User: How does an antibody grip a surface where oily aromatic rings lie beside charged glutamates? The target is a histidine kinase from Alphaproteobacteria, possibly a single domain.

Target: MYVTVHIVEDDFGVSDALSILVEGMGHEAVVYPDAESFFEGEPPVSGDLVIVDLGLPGVSGAQVVRWLGEFRDPPKVIVISGQPGNRLREMLSGINPFAFLRKPLSEEELAPYL

Starting Fv: VH: EVQLVQSGAEVKKPGSSVKVSCKASGYTFSEAFMHWVRQAPGQGLEWIGEILVGFGYVKYNQKFKDRATLTVDKSTSTAYMELSSLRSEDTAVYYCARILWLEPPRRLDVWGQGTLVTVSS VL: DIQMTQSPSSVSASVGDRVTITCKASQSIGNYLAWYQQKPGKSPKLLIYKGGNLASGVPSRFSDSGSGTDFTLTISSLQPEDFATYFCQQTSSSPFTFGGGTKVEIK

Computed backbone of the complex, before any changes:
Amino acid sequence: MYVTVHIVEDDFGVSDALSILVEGMGHEAVVYPDAESFFEGEPPVSGDLVIVDLGLPGVSGAQVVRWLGEFRDPPKVIVISGQPGNRLREMLSGINPFAFLRKPLSEEELAPYL
Amino acid sequence: EVQLVQSGAEVKKPGSSVKVSCKASGYTFSEAFMHWVRQAPGQGLEWIGEILVGFGYVKYNQKFKDRATLTVDKSTSTAYMELSSLRSEDTAVYYCARILWLEPPRRLDVWGQGTLVTVSS
Amino acid sequence: DIQMTQSPSSVSASVGDRVTITCKASQSIGNYLAWYQQKPGKSPKLLIYKGGNLASGVPSRFSDSGSGTDFTLTISSLQPEDFATYFCQQTSSSPFTFGGGTKVEIK
């Protein structure tokens, strides 16, 4: 079972690490440095995963997560952040991501979602 | 049935503005890009810009960025293209066309019927 | 901007002929190309999109080939309803530019 993991993350170190992790787990990774690149890229297909950093420059990750969650058949969205998890959950209480995880991510933390 | 129905033809003087409407039906308006394309008489097609309806993200062809404005009214499922400071070379048929964002690969599969805008002195 | 050069500008052909239309991009666009058919007084109709996919309801006599910069639309056996103007469009990066068009006329 192979999916594409769409990673919206402006920090190259984070996105490179996530790409290596995702590909090591047998999945394809596609990286977008900002939300605008994500809007213009190949969108997720059924079964794909979207990882969104809340700390994006310009258009915020929270806006992207809200928008994706409003689709009739939304993609699975994992939110990542370096901020405390209780603040993150409070910020996103009206948006319902598939999961949220703190950076830095480990294989063990990501594996249940793939 | 998916449809894009555009406003009627317009005759405009140089220096004025035009606002063309494009009413969508038969699909979820907020889940799509709306693109705007024009065709001068006897000429090819020219891309003006796009708007991601549900988000409000807009991208313009640089040629038009100072004169074109793309907007939507989600409550009426209508997209608008406004072009200001009209010149005679803006005489063209203006089309709206959609791309469903979550149905890859992206393609302009439904077009409006076109709106003729004539700019004459 | 990516320039799309389309040739020929017109072609005269008979029913049953094979017709080919070429489209060249000024830089690589991978396989991000679409083809449209436009009849007089009508809006463009999508024929083929990224990766050579036929749009819904488009007959199998239409196909394309190519990647990178050079692309060809082929109509394998021209039918009376196929005379129209044909446009390519690159869908790789904005502005999403079109070729100049090829008018297919019946002899």

Reply: It has to cover the rings while leaving the charges with water or polar partners. All structures and binding changes here are computed, not measured. H: and L: mark the antibody's heavy and light chains, each numbered sequentially; target residues have no prefix.

User: The first step is L:K50->N, in CDR-L2, where the lysine forms a salt bridge with E42. Does that tend to improve or spoil binding?

Reply: It tends to spoil predicted binding, so the start remains the baseline. No reliable pose emerges, but losing the charge pair is a plausible cause.

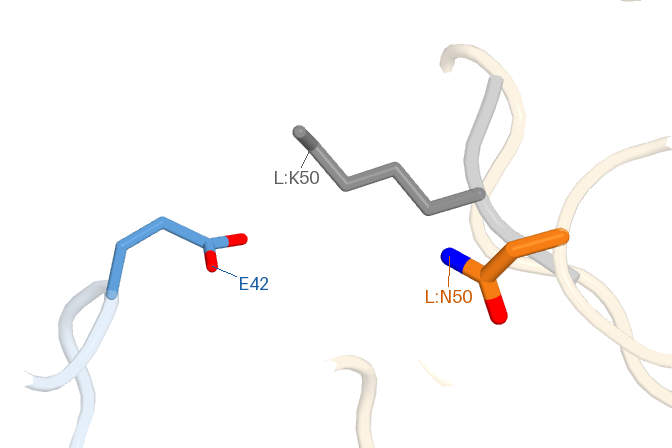
L:K50->N beside E42, with the old side chain gray, the new one orange and target residues blue. Only one of the repeated predictions is pictured each time, with dashes for its possible hydrogen bonds; the text counts only contacts that most of the models share.

User: Rate H:Y57->W with H:P104->D. The tyrosine touches E36, F39 and E40, hydrogen-bonding to the last; the proline rests on P43.

Reply: Very harmful, the prediction says, with no dependable structure. The larger ring may fit poorly, or the aspartate may be repelled by this acidic surface; their effects cannot be separated.

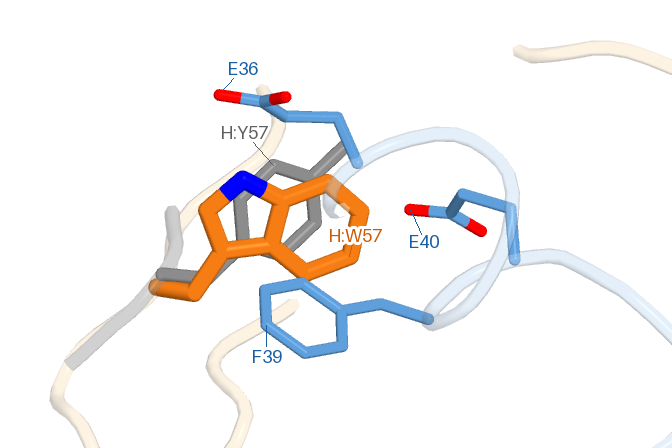
H:Y57->W laid onto the baseline pose, near E36, F39 and E40.

User: H:E31 lies against F71 and hydrogen-bonds to the R72 backbone. Should H:E31->Y keep, gain or lose binding?

Reply: It is expected to lose a great deal. The tyrosine's placement is uncertain; perhaps its ring cannot fit where the flexible glutamate does.

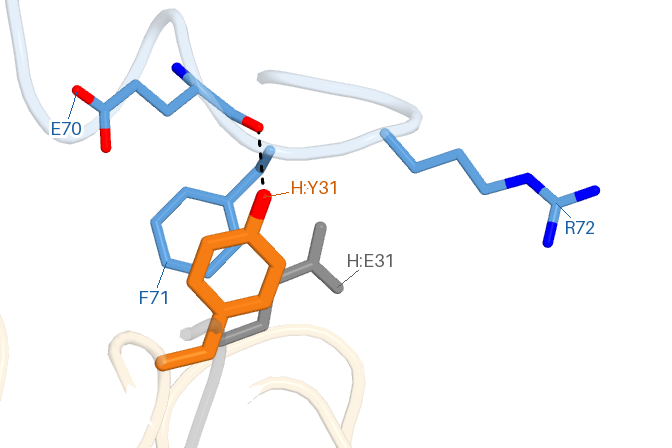
H:E31->Y with E70, F71 and R72.

User: H:L52, in CDR-H2, contacts F39 and W67. Does H:L52->A help or hurt?

Reply: It hurts modelled binding badly. There is no trustworthy pose, but alanine is probably too short to reach those rings.

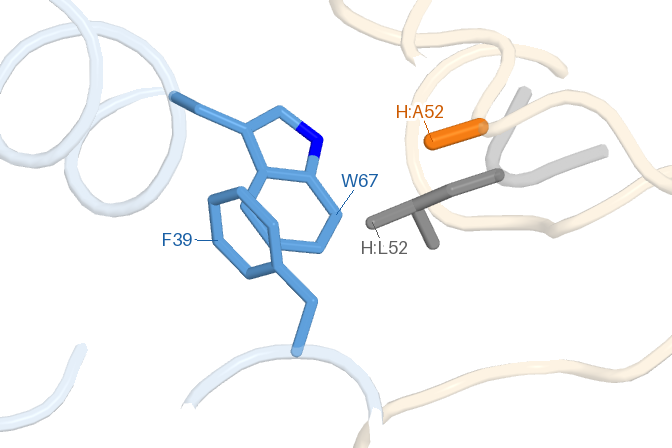
H:L52->A with F39 and W67.

User: How does H:F55->L rate? The phenylalanine meets F39, V59, Q63, V64 and W67.

Reply: Highly beneficial in the prediction, and it becomes the baseline. Leucine keeps all those partners except V64. Elsewhere, H:S30 gains hydrogen bonds to W67 and E70, while E40 loses its unfavorable closeness to H:E50 and some contact with H:Y57 and H:R106. A smaller nonpolar residue may let the loops settle better.

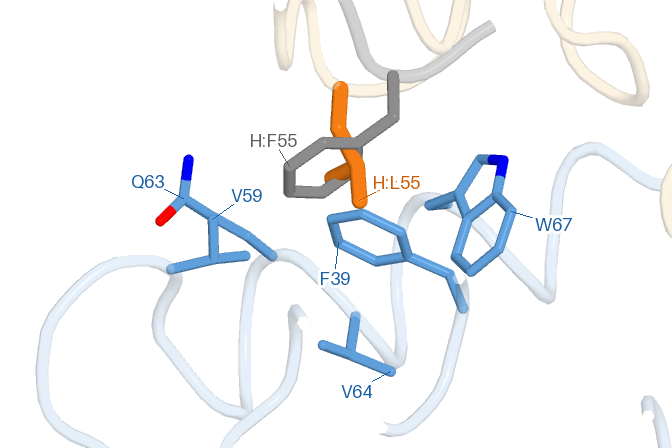
H:F55->L among F39, V59, Q63, V64 and W67.

User: H:S30 bonds to E70 and, through its backbone, to W67. H:W101, in CDR-H3, touches F38, F39, P43, P44, W67, L68 and F71 and hydrogen-bonds to the F39 backbone. Does H:S30->T with H:W101->F gain or lose?

Reply: It is predicted to gain binding, and both mutations carry forward. Threonine keeps only the backbone bond; phenylalanine keeps F38, F39, W67 and F71. H:P104 reaches V45 and L:Y32 bonds to E42, but H:E50 nears E40 again, and salt bridges from H:K59 to E40 and H:K74 to E70 disappear. The smaller ring may suit the aromatic cluster, though neither mutation can be credited alone.

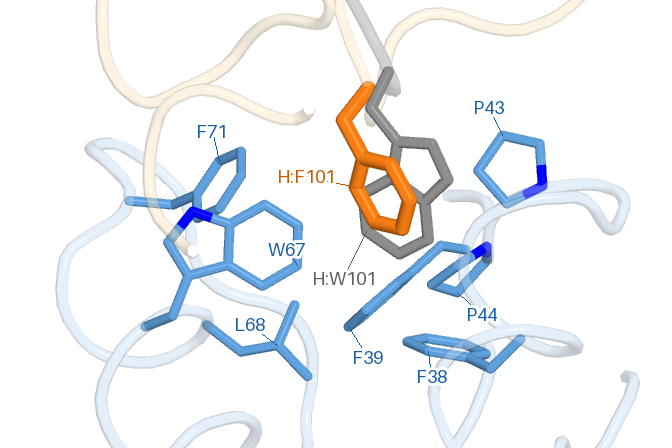
H:W101->F among F38, F39, P43, P44, W67, L68 and F71.

User: With H:F101 against those aromatic residues, does H:F101->M improve or spoil things?

Reply: It severely spoils computed binding and leaves the pose unresolved. Flexible methionine probably cannot replace a flat ring stacked among other rings.

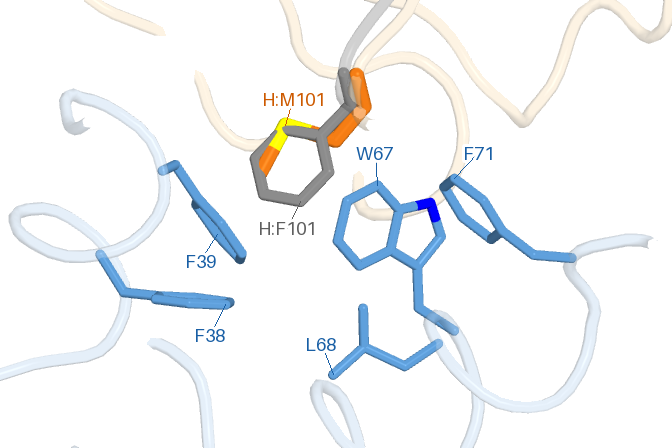
H:F101->M with F38, F39, W67, L68 and F71.

User: Rate H:T30->Y plus H:L52->I. The threonine's backbone bonds to W67, and the leucine touches F39 and W67.

Reply: Harmful, most likely, going by the model. Tyrosine lies against W67, E70 and F71 and bonds to E70, while isoleucine keeps leucine's partners. H:T28 and H:E31 gain polar contacts with R72, but H:Y57 loses its bond to E40, which may offset the additions.

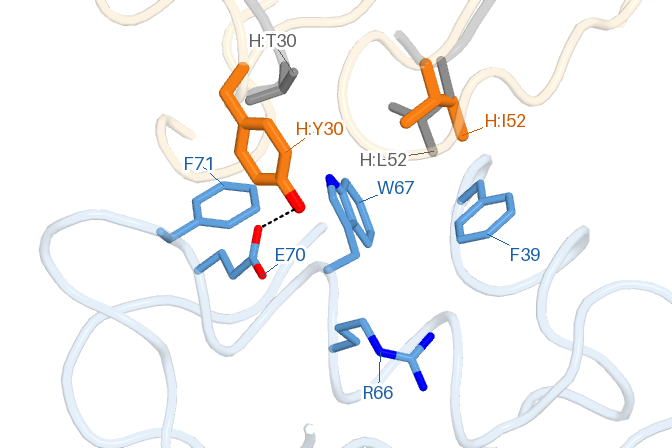
H:T30->Y and H:L52->I with F39, R66, W67, E70 and F71.

User: H:L55 contacts F39, Q63 and W67; H:Y57 contacts E36 and F39 and bonds to E40. What is expected of H:L55->T with H:Y57->L?

Reply: A large predicted loss, without a credible pose. Threonine brings a hydroxyl to an oily patch and leucine cannot bond to E40, so both could contribute.

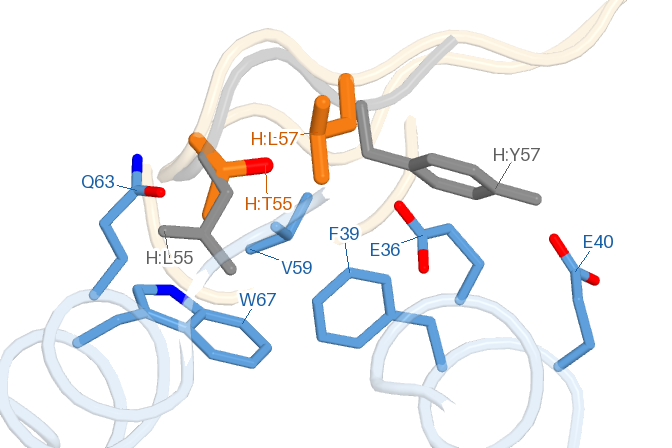
H:L55->T and H:Y57->L laid onto the baseline pose, with E36, F39, E40, V59, Q63 and W67.

User: Does H:L55->W, replacing that same leucine on F39, Q63 and W67, help or hurt?

Reply: It greatly hurts predicted binding. Tryptophan adds V59, but H:T30 loses its bond to W67 and H:F33 leaves F39. The bulk may push neighboring residues out of place.

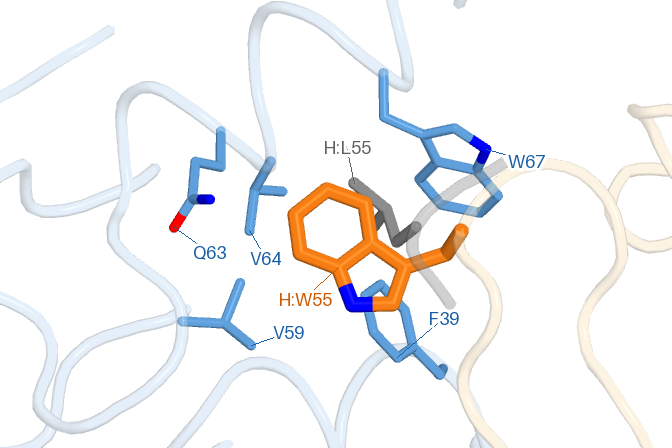
H:L55->W among F39, V59, Q63, V64 and W67.

User: Rate H:Y57->L alone, replacing the tyrosine that meets E36, F39 and E40.

Reply: Harmful, as modelled. Leucine touches F39 and V59 but gives up E36 and the E40 bond, suggesting that tyrosine's ring and hydroxyl suit this border. The drop is milder than when paired with H:L55->T, implying that threonine adds a cost there.

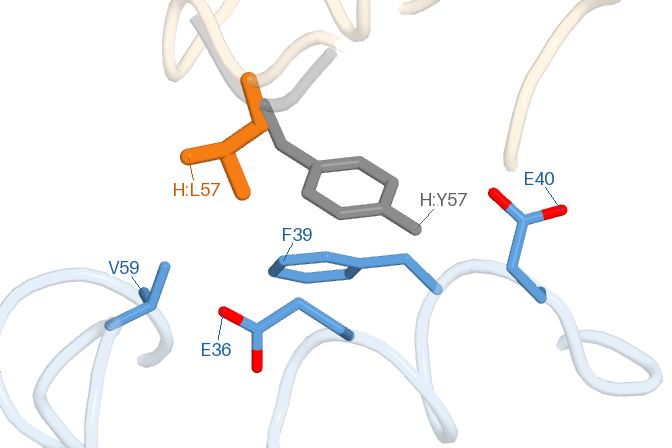
H:Y57->L with E36, F39, E40 and V59.

User: Would H:F101->I, at the ring touching F38, F39, W67 and F71, keep, gain or lose binding?

Reply: It is expected to lose heavily. No pose is reliable, but as with methionine, being hydrophobic seems insufficient without the ring.

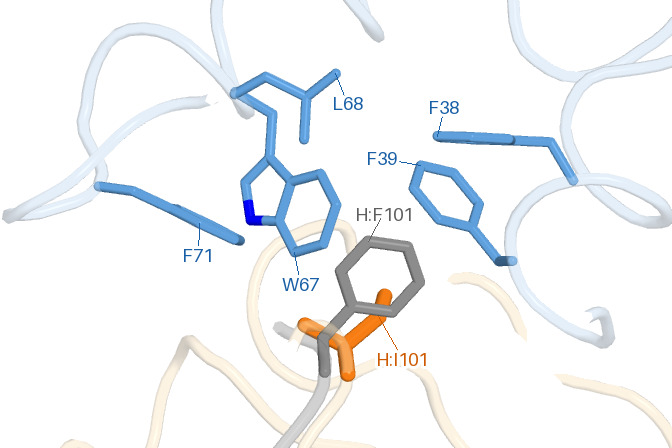
H:F101->I with F38, F39, W67, L68 and F71.

User: Does H:L52->I by itself, where leucine meets F39 and W67, improve or spoil binding?

Reply: This step tends to spoil it in the prediction. Isoleucine meets both rings and the extra R72 contacts appear again, but the bonds from H:T30 to W67 and H:Y57 to E40 are lost. Branching nearer the backbone may shift the fit.

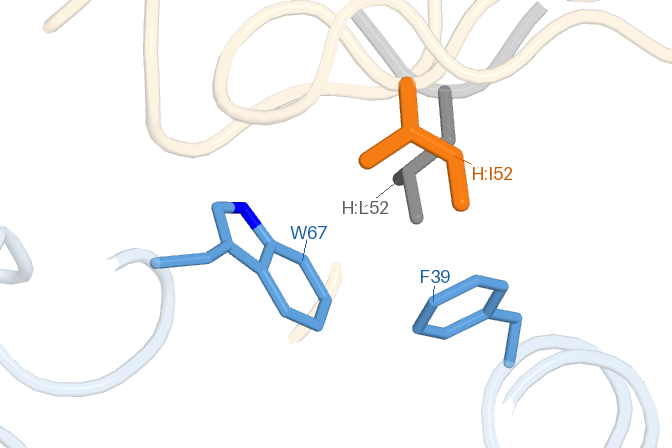
H:L52->I with F39 and W67.

User: Rate H:L55->V, again starting from leucine against F39, Q63 and W67.

Reply: Beneficial, by the prediction, and it becomes the baseline. Valine keeps F39 and W67 and lets go of Q63. The contacts alone do not explain the gain, though a compact nonpolar group may simply fit more easily.

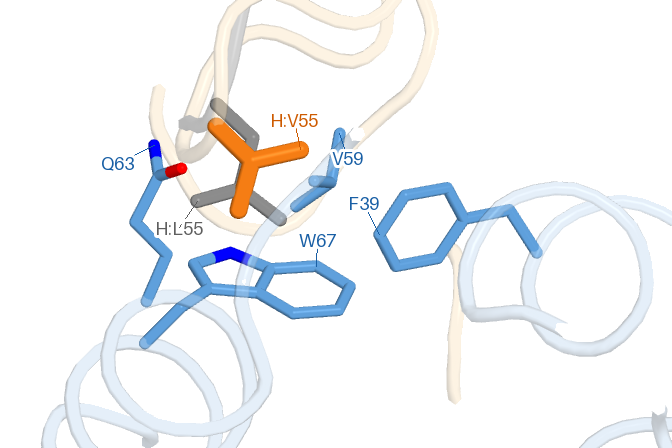
H:L55->V with F39, V59, Q63 and W67.

User: Which design ranks highest, and what does this target want?

Reply: The one carrying H:S30->T, H:F55->V and H:W101->F, predicted to bind far better than the start, with a confidently modelled interface.

Final Fv: VH: EVQLVQSGAEVKKPGSSVKVSCKASGYTFTEAFMHWVRQAPGQGLEWIGEILVGVGYVKYNQKFKDRATLTVDKSTSTAYMELSSLRSEDTAVYYCARILFLEPPRRLDVWGQGTLVTVSS VL: DIQMTQSPSSVSASVGDRVTITCKASQSIGNYLAWYQQKPGKSPKLLIYKGGNLASGVPSRFSDSGSGTDFTLTISSLQPEDFATYFCQQTSSSPFTFGGGTKVEIK

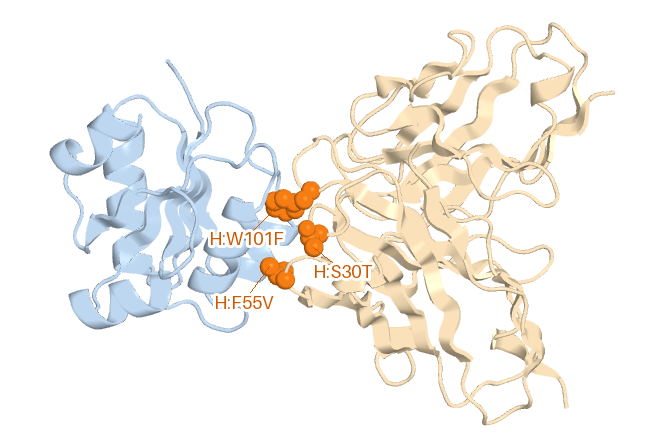
The final complex, target pale blue and antibody pale orange, with side chains that differ from the start as orange spheres.

The predictions favor a closely fitted nonpolar core over F39, W67 and F71: an aromatic ring at H:101, leucine at H:52 and a small hydrophobic residue, best valine, at H:55. Around it they favor polar partners, with H:Y57 bonding to E40, L:K50 pairing with E42, H:E31 reaching the R72 backbone and the H:T30 backbone bonding to W67.

They disfavor ringless side chains at H:101, bulk and probably polarity at H:55, shortening or rebranching H:L52, and giving up the polar contacts at the rim. Here, touching more of the target appears to matter less than fitting it well.